Mutating a minibinder against a DUF7673 family protein

Target, a DUF7673 family protein from Pseudomonadota (possibly one domain of it): MFNNDELMEVKMLFKAPMPPQQSELDALTRLVNIALHPSGQSQIVASFLLAWWNAAEHGGFDMTDLWGVDKRIADDMLSVFGLIARFHHYPDTVNPSLHESFIKIVALWKTEVTSI

Starting binder, 93 residues: MKVVQVYRRDFGSDRDLIMELLRKANSGEDIMAILRFEDIKTAKLAIRKIVLFFKGTPSLEIELFKDSLEVYNKDTGTTVIIPFALEGEKVEQ

Structure prediction before any mutation:
């Protein structure tokens, strides 16, 4: 599957990443709360979070949607994106208490319309 | 040791596969889970995600080899051995 160089390259990623910082966890919590309360920008926030959680099921994130959110929301998204890039876990494995919140976000934004 | 086949194609995403492998690692059973992929390039990308997720999971100790991943659960004292193979392959290439 891997040659020696590829194996070494993957193992170099094993250096212990900085754990989630409280500021990043707080940013994640703020974003989740926004996605749970439908408003003008909540759809963009939900798309960002669901792309991290399971993009194959819930779709990706259009990066230019960052132009459509307030600066404070964009700053929280940037903080969380830095966490995603270095700490290789899903939002509900970073914080298990968020699992039910993500189920609710899917219900709010990705519920299939099957009847009139 | 229980031996099972796990096909990447049976999962909607790398996340769903990772969660199933995690359930196996937490099951308290010694398992050989032969992980099968449709092609080598897709396999290498998925395996990288799997390995990094498990490396970042505090209850698990891992060792990565060219053709397998070994996962030891410190809480249960059990091991999951995950050989990597292509679909239809009897031995790794």
């Amino acid at each position: 599957m891997f040659n020696n160089d590829e194996l070494m390259e993957v193992k170099m990623l094993f250096k212990a990443p900085m754990p989630p910082q409280q500021s990043e966890l707080d940013a994640l919590t703020r974003l989740v709360n926004i996605a749970l309360h439908p408003s003008g920008q909540s759809q963009i926030v939900a798309s960002f979070l669901l792309a991290w959680w399971n993009a194959a099921e819930h779709g990706g994130f259009d990066m230019t949607d960052l132009w459509g959110v307030d600066k404070r929301i964009a700053d929280d998204m940037l903080s969380v994106f830095g966490l995603i890039a270095r700490f290789h876990h899903y939002p509900d494995t970073v914080n298990p208490s968020l699992h039910e919140s993500f189920i609710k976000i899917v219900a709010l934004w990705k519920t299939e319309v099957t009847s009139i | 040791m229980k031996v099972v086949q796990v096909y990447r194609r049976d999962f909607g995403s790398d996340r769903d596969l990772i969660m199933e492998l995690l359930r196996k690692a937490n099951s308290g059973e010694d398992i050989m889970a032969i992980l099968r992929f449709e092609d080598i390039k897709t396999a290498k990308l998925a395996i990288r995600k799997i390995v990094l997720f498990f490396k970042g999971t505090p209850s698990l100790e891992i060792e990565l080899f060219k053709d397998s991943l070994e996962v030891y659960n410190k809480d249960t004292g059990t091991t999951v051995i995950i050989p990597f193979a292509l679909e239809g392959e009897k031995v790794e290439q």

The site combined the target's N-terminal stretch, Met1 to Pro17, with its Trp53 region and its Arg86 to Thr93 segment. The binder faced it mainly with helices 1 and 2, strand 3 and nearby loops. All structures and binding outcomes here were computed, and none was measured.

The first mutant was L52Q+F53I. With it, the binder was predicted to bind far more loosely. In helix 2, Leu52 had rested against target Leu13 and His88, and Phe53 against target His89, Tyr90 and Thr93. The mutant could not be placed reliably on the target. Losing a greasy side chain and an aromatic ring together probably undermined this patch.

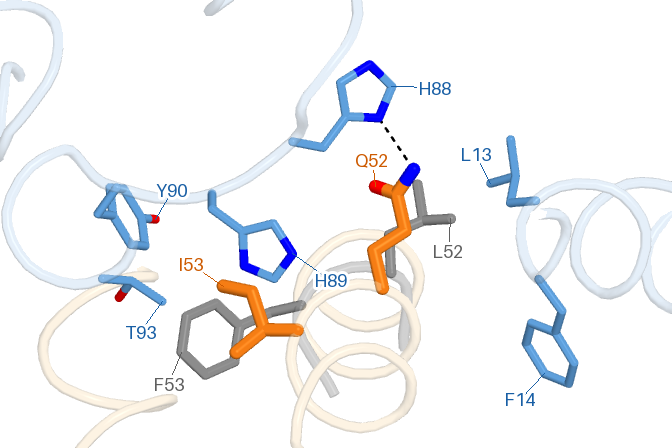
L52Q+F53I near target Leu13, His88, His89 and Tyr90, with old side chains gray, new ones orange and target residues blue. These views use one predicted model apiece and draw its polar contacts as dashes; the text goes by what most predictions agree on, which may be fewer bonds.

T57F+K66E, in two binder loops, disfavored binding in the model. Phe57 leaned on target His89 where threonine had hydrogen-bonded to it. Glu66 held the target's N-terminus through its backbone but lacked the lysine's hydrogen bond and packing with target Asn4. Either polar loss could have contributed.

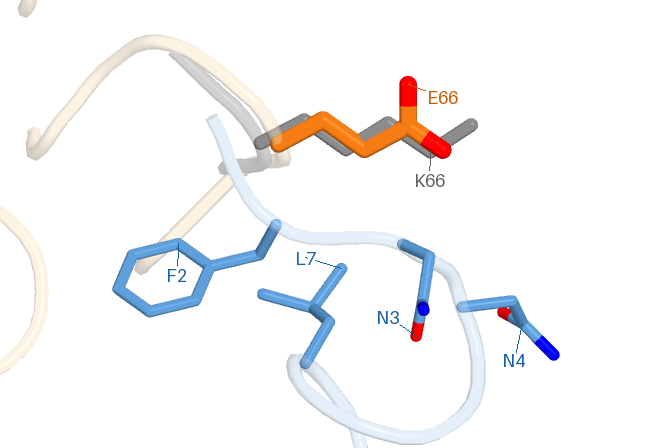
K66E beside target Phe2, Asn3, Asn4 and Leu7.

Checked in silico, S13W+R15W looked like a major downgrade and gave no dependable complex. Binder Ser13 had only grazed the target. Arg15, in helix 1, had formed a salt bridge with target Asp92, hydrogen-bonded to the Trp53 backbone and lain against Trp53, Asn54 and Tyr90. Tryptophan cannot replace that charge pairing, and the added bulk may also have interfered.

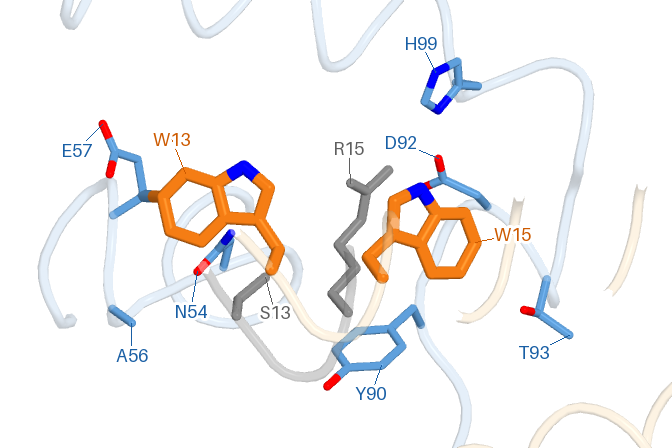
S13W+R15W near target Asn54, Ala56, Tyr90 and Asp92.

Predicted affinity after K55A+G56S stood above that of the starting binder. At the end of helix 2, Ala55 still touched target Phe14, so that contact did not require a long, charged side chain. Ser56 kept the backbone hydrogen bond to target His89 and added packing against Phe87, perhaps filling space that glycine left empty. This mutant became the best design so far.

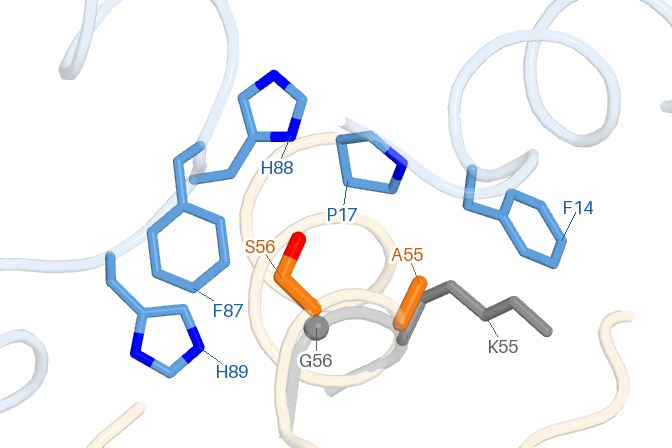
K55A+G56S with target Phe14, Phe87, His88 and His89.

With V51I+I62L, the binder was expected to bind about as before. Both positions, in helix 2 and strand 3, stayed against target Phe14, whose ring apparently accepted these similar hydrophobic neighbors. Some contacts appeared elsewhere and others vanished. Neither mutation was kept.

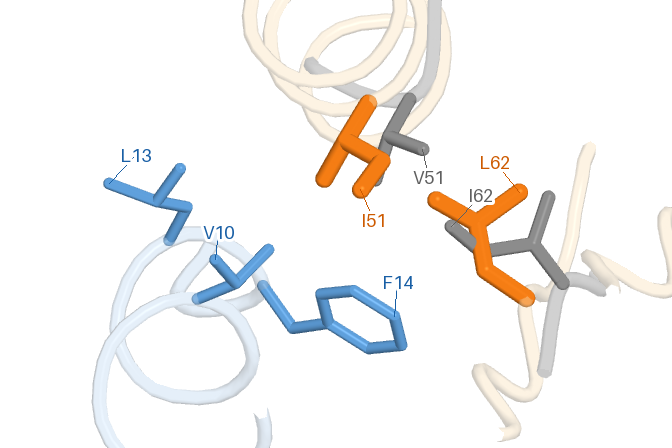
V51I+I62L with target Val10, Leu13 and Phe14.

R48Q+S56Y in helix 2 favored binding in the model. Arg48 had only skimmed the target in the best design so far, whereas Gln48 settled against target Val10. Tyr56 retained the serine's contacts, reached target Phe14, Ala16 and His88, and hydrogen-bonded to the Leu13 backbone. A ring tipped with a hydroxyl seemed well suited to bridging these two target segments. Both mutations were carried forward in the new best design so far.

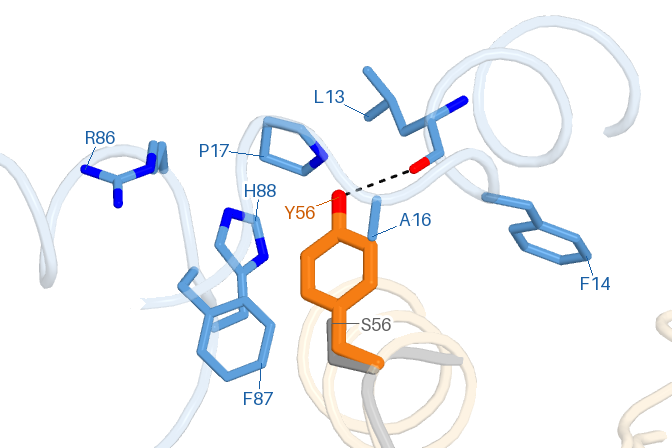
S56Y among target Leu13, Phe14, Ala16, Phe87 and His88.

Q48L+Y56S came out of the calculation as a downgrade. Leu48 met target Val10 just as glutamine had, but Ser56 retained only the Phe87 packing and the His89 backbone bond. The missing ring was the likelier cause.

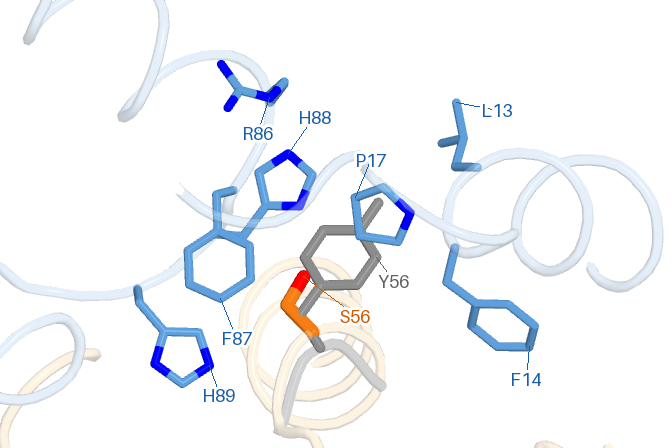
Y56S with target Leu13, Phe14, Phe87 and His89.

After Y56S+I62L, computed affinity fell below that of the best design so far. Leu62 still touched target Phe14, while position 56 again lost its reach toward target Leu13 and Ala16. Since I62L had been part of a neutral pair earlier, this pointed again to the tyrosine.

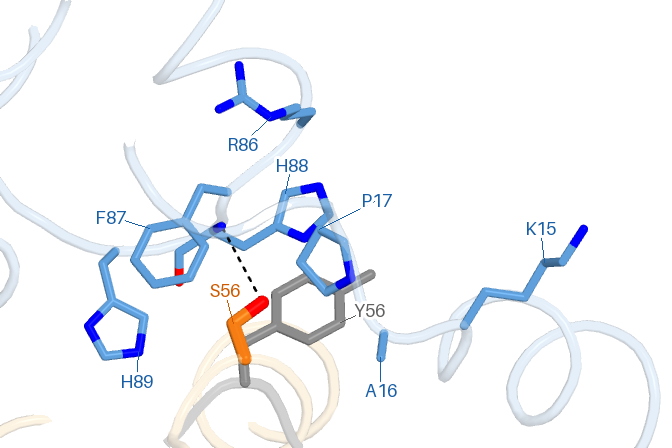
Y56S near target Ala16, Pro17, Phe87 and His88.

Once Q48R+T57F was introduced, the binder was predicted to bind more loosely. Arg48 barely reached target Val10, and Phe57 again exchanged a hydrogen bond to target His89 for packing. Farther away, binder Arg15 lost its salt bridge with target Asp92. The pairing left the value of Gln48 itself unresolved.

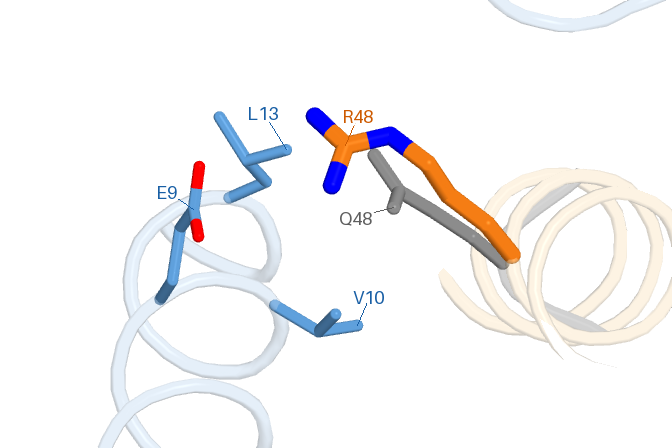
Q48R beside target Glu9, Val10 and Leu13.

T57F+V80F strongly disfavored modelled binding. Phe57 lay against target His89 without the threonine's hydrogen bond, and neighboring Tyr56 lost its own backbone bond to that histidine. Position 80, in strand 5, made no lasting target contact with either side chain. The larger ring there may have disturbed the binder's fold, but the contacts did not explain the size of the drop.

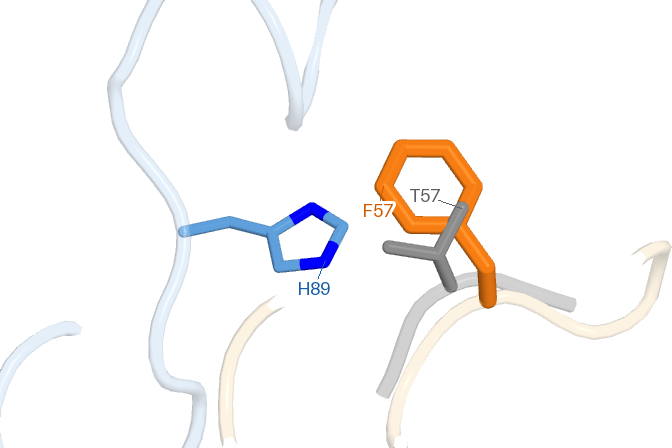
T57F beside target His89.

In silico, R15E+A55Y looked like a severe downgrade, with no trustworthy binding pose. Glu15 would put a negative charge where arginine had paired with target Asp92, and Tyr55 might crowd target Phe14, where alanine had fitted. Both replacements of Arg15 had now accompanied large losses, though neither came alone.

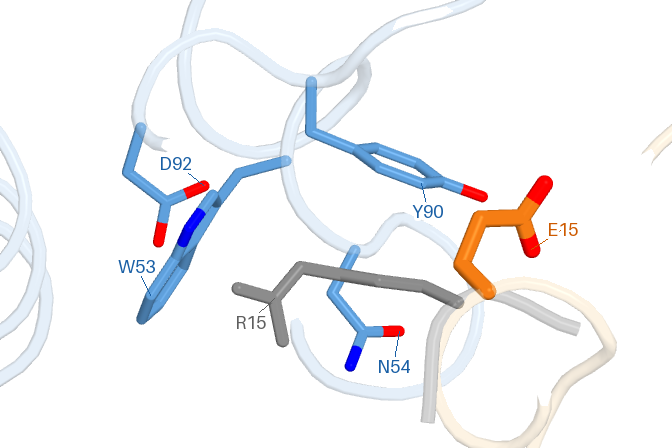
R15E laid onto the earlier design's pose, with target Trp53, Asn54, Tyr90 and Asp92.

Predicted affinity after V51I+F53L stood far below that of the best design so far. Ile51 extended its packing from target Phe14 to Phe2 and Val10. Leu53 kept target His89 and Tyr90 but no longer reached Thr93, and binder Met19 came away from Tyr90. V51I had been tolerated in an earlier pair, so the loss of the Phe53 ring was the stronger suspect.

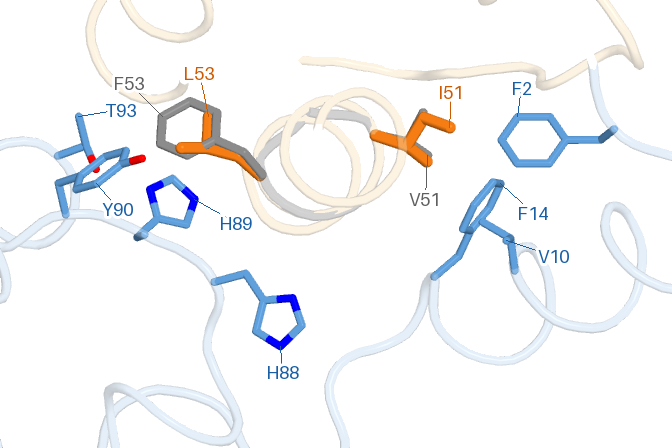
V51I+F53L with target Val10, Phe14, His89, Tyr90 and Thr93.

With S13L+F53L, the binder was expected to bind much more loosely, and its position on the target became uncertain. Leucine replaced a loop serine that scarcely met target Asn54 and Ala56, and also the ring that had covered target His89, Tyr90 and Thr93. An aliphatic side chain again appeared a poor substitute at 53, although the Ser13 change could have contributed.

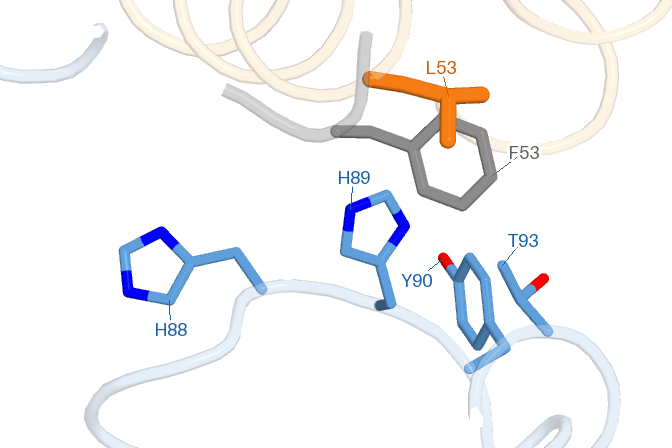
F53L with target His88, His89, Tyr90 and Thr93.

A55V+I62S weighed heavily against binding in the model. Val55 still touched target Phe14, but small, polar Ser62 no longer held any steady target contact. This probably uncovered part of the Phe14 ring. The branched valine may also have suited the helix poorly, and adjacent Tyr56 lost touch with target Ala16.

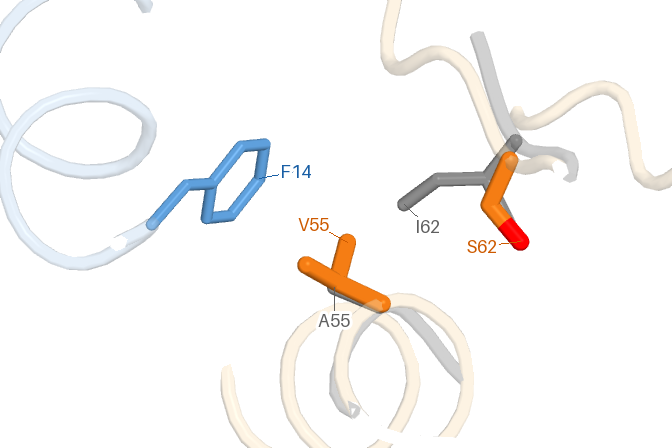
A55V+I62S around target Phe14.

V51A+A55G was computed to be a downgrade. Ala51 still reached target Phe14, whereas Gly55 lost that contact. Trimming both side chains presumably thinned the hydrophobic cover over the ring, and glycine may have loosened the helix.

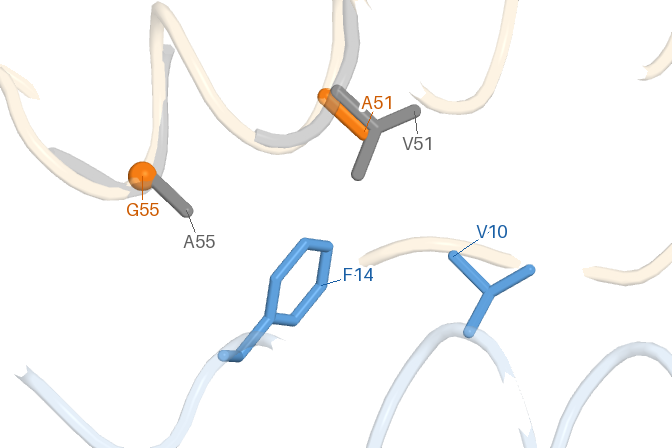
V51A+A55G with target Val10 and Phe14.

Modelled affinity after Y56S+T57S lay below that of the best design so far. Ser57 preserved the hydrogen bond to target His89. Ser56 was left with only target Phe87, this time losing even its backbone bond to His89. Every return to serine at 56 had fared worse, whatever mutation came with it.

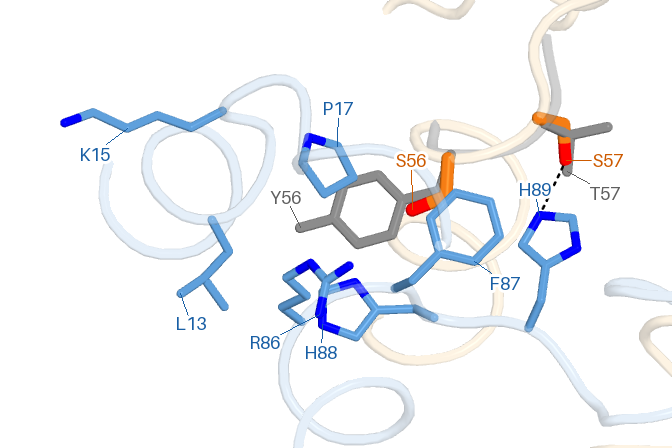
Y56S+T57S near target Leu13, Phe87, His88 and His89.

Carrying I40L+K66M, the binder was predicted to bind essentially as before, and the pair was not retained. Leu40, in helix 2, packed against target Met1 as isoleucine had. Met66 kept the backbone bonds to target Met1 and Phe2 while giving up Asn4. The Asn4 contact thus seemed dispensable, suggesting that the earlier T57F+K66E loss came from Phe57 or from the added negative charge.

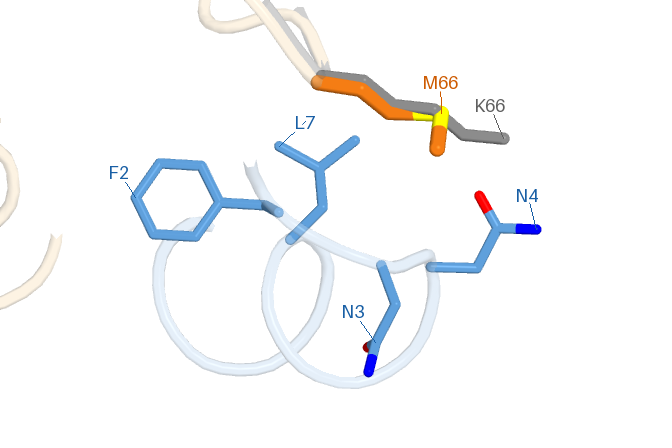
K66M beside target Phe2, Asn3, Asn4 and Leu7.

D16S+L52M had an unfavorable computed effect on binding. Position 16, in helix 1, went from brushing target Asn54 to no steady contact, and Met52 touched the same target residues as leucine: Leu13, Phe14 and His88. Binder Gln48 and Tyr56 slipped off target Val10 and Ala16, respectively. Flexible methionine may have fitted less snugly, but the contacts gave no clear explanation.

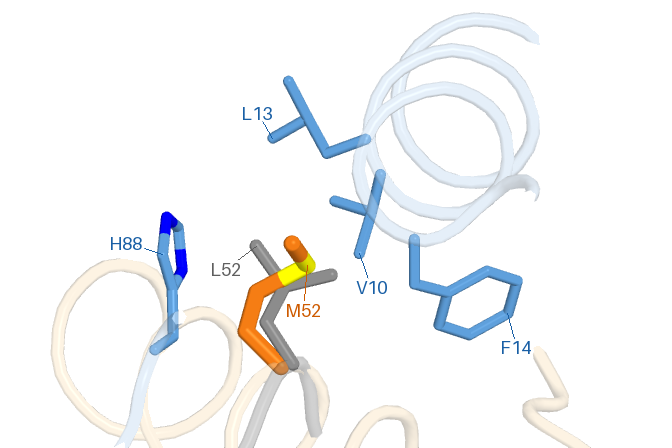
L52M with target Val10, Leu13, Phe14 and His88.

Checked in silico, L64V+F65L in strand 3 looked like a downgrade. The shorter Val64 kept target Leu7 and Phe14 but lost Val10 and the backbone hydrogen bond to Lys11. Position 65 hardly touched the target either way, so the reduced reach at 64 was the more direct explanation.

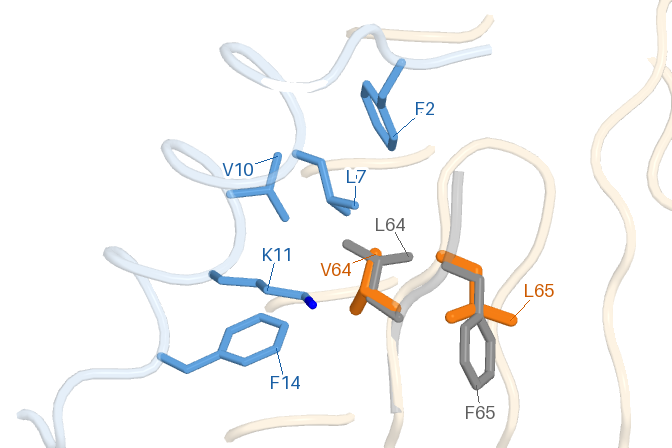
L64V+F65L with target Phe2, Leu7, Val10, Lys11 and Phe14.

The best design overall was the R48Q+S56Y mutant, which differed from the start by R48Q+K55A+G56Y. It was predicted to bind far better than the starting binder, with a confidently modelled interface.

Final binder: MKVVQVYRRDFGSDRDLIMELLRKANSGEDIMAILRFEDIKTAKLAIQKIVLFFAYTPSLEIELFKDSLEVYNKDTGTTVIIPFALEGEKVEQ

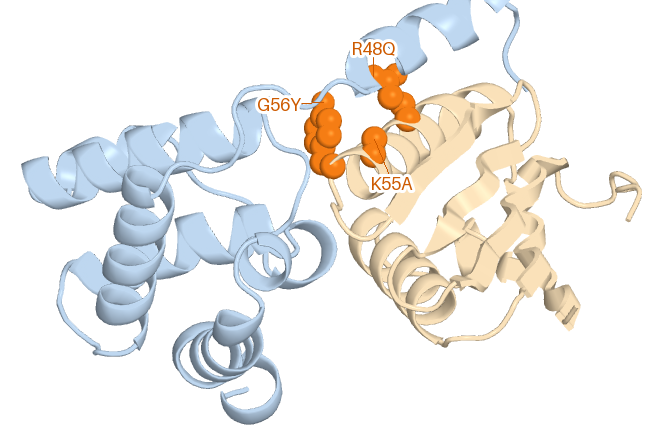
The whole final complex, with the target pale blue, the binder pale orange and the side chains that differ from the start as orange spheres.

For this target, the predictions favored hydrophobic cover around its Phe14 and the nearby Leu7, Val10 and Leu13, supplied by binder Val51, Leu52, Ala55, Ile62 and Leu64. They favored two aromatic binder residues: Tyr56, bridging the target's Leu13 to Ala16 stretch and its Phe87 to His89 loop, and Phe53, against target His89, Tyr90 and Thr93. The preferred polar partners were binder Arg15 for target Asp92 and a small hydroxyl side chain at 57 for target His89. Binder Ile40, Lys44, Ile47 and the backbone at 66 held the target's N-terminus, with some latitude in the side chains at 40 and 66.

Because mutations came in pairs, these single-position preferences remained inferences. The predictions argued against replacing Arg15, removing the ring at 53 or 56, putting phenylalanine at 57, and shrinking the hydrophobic side chains around target Phe14.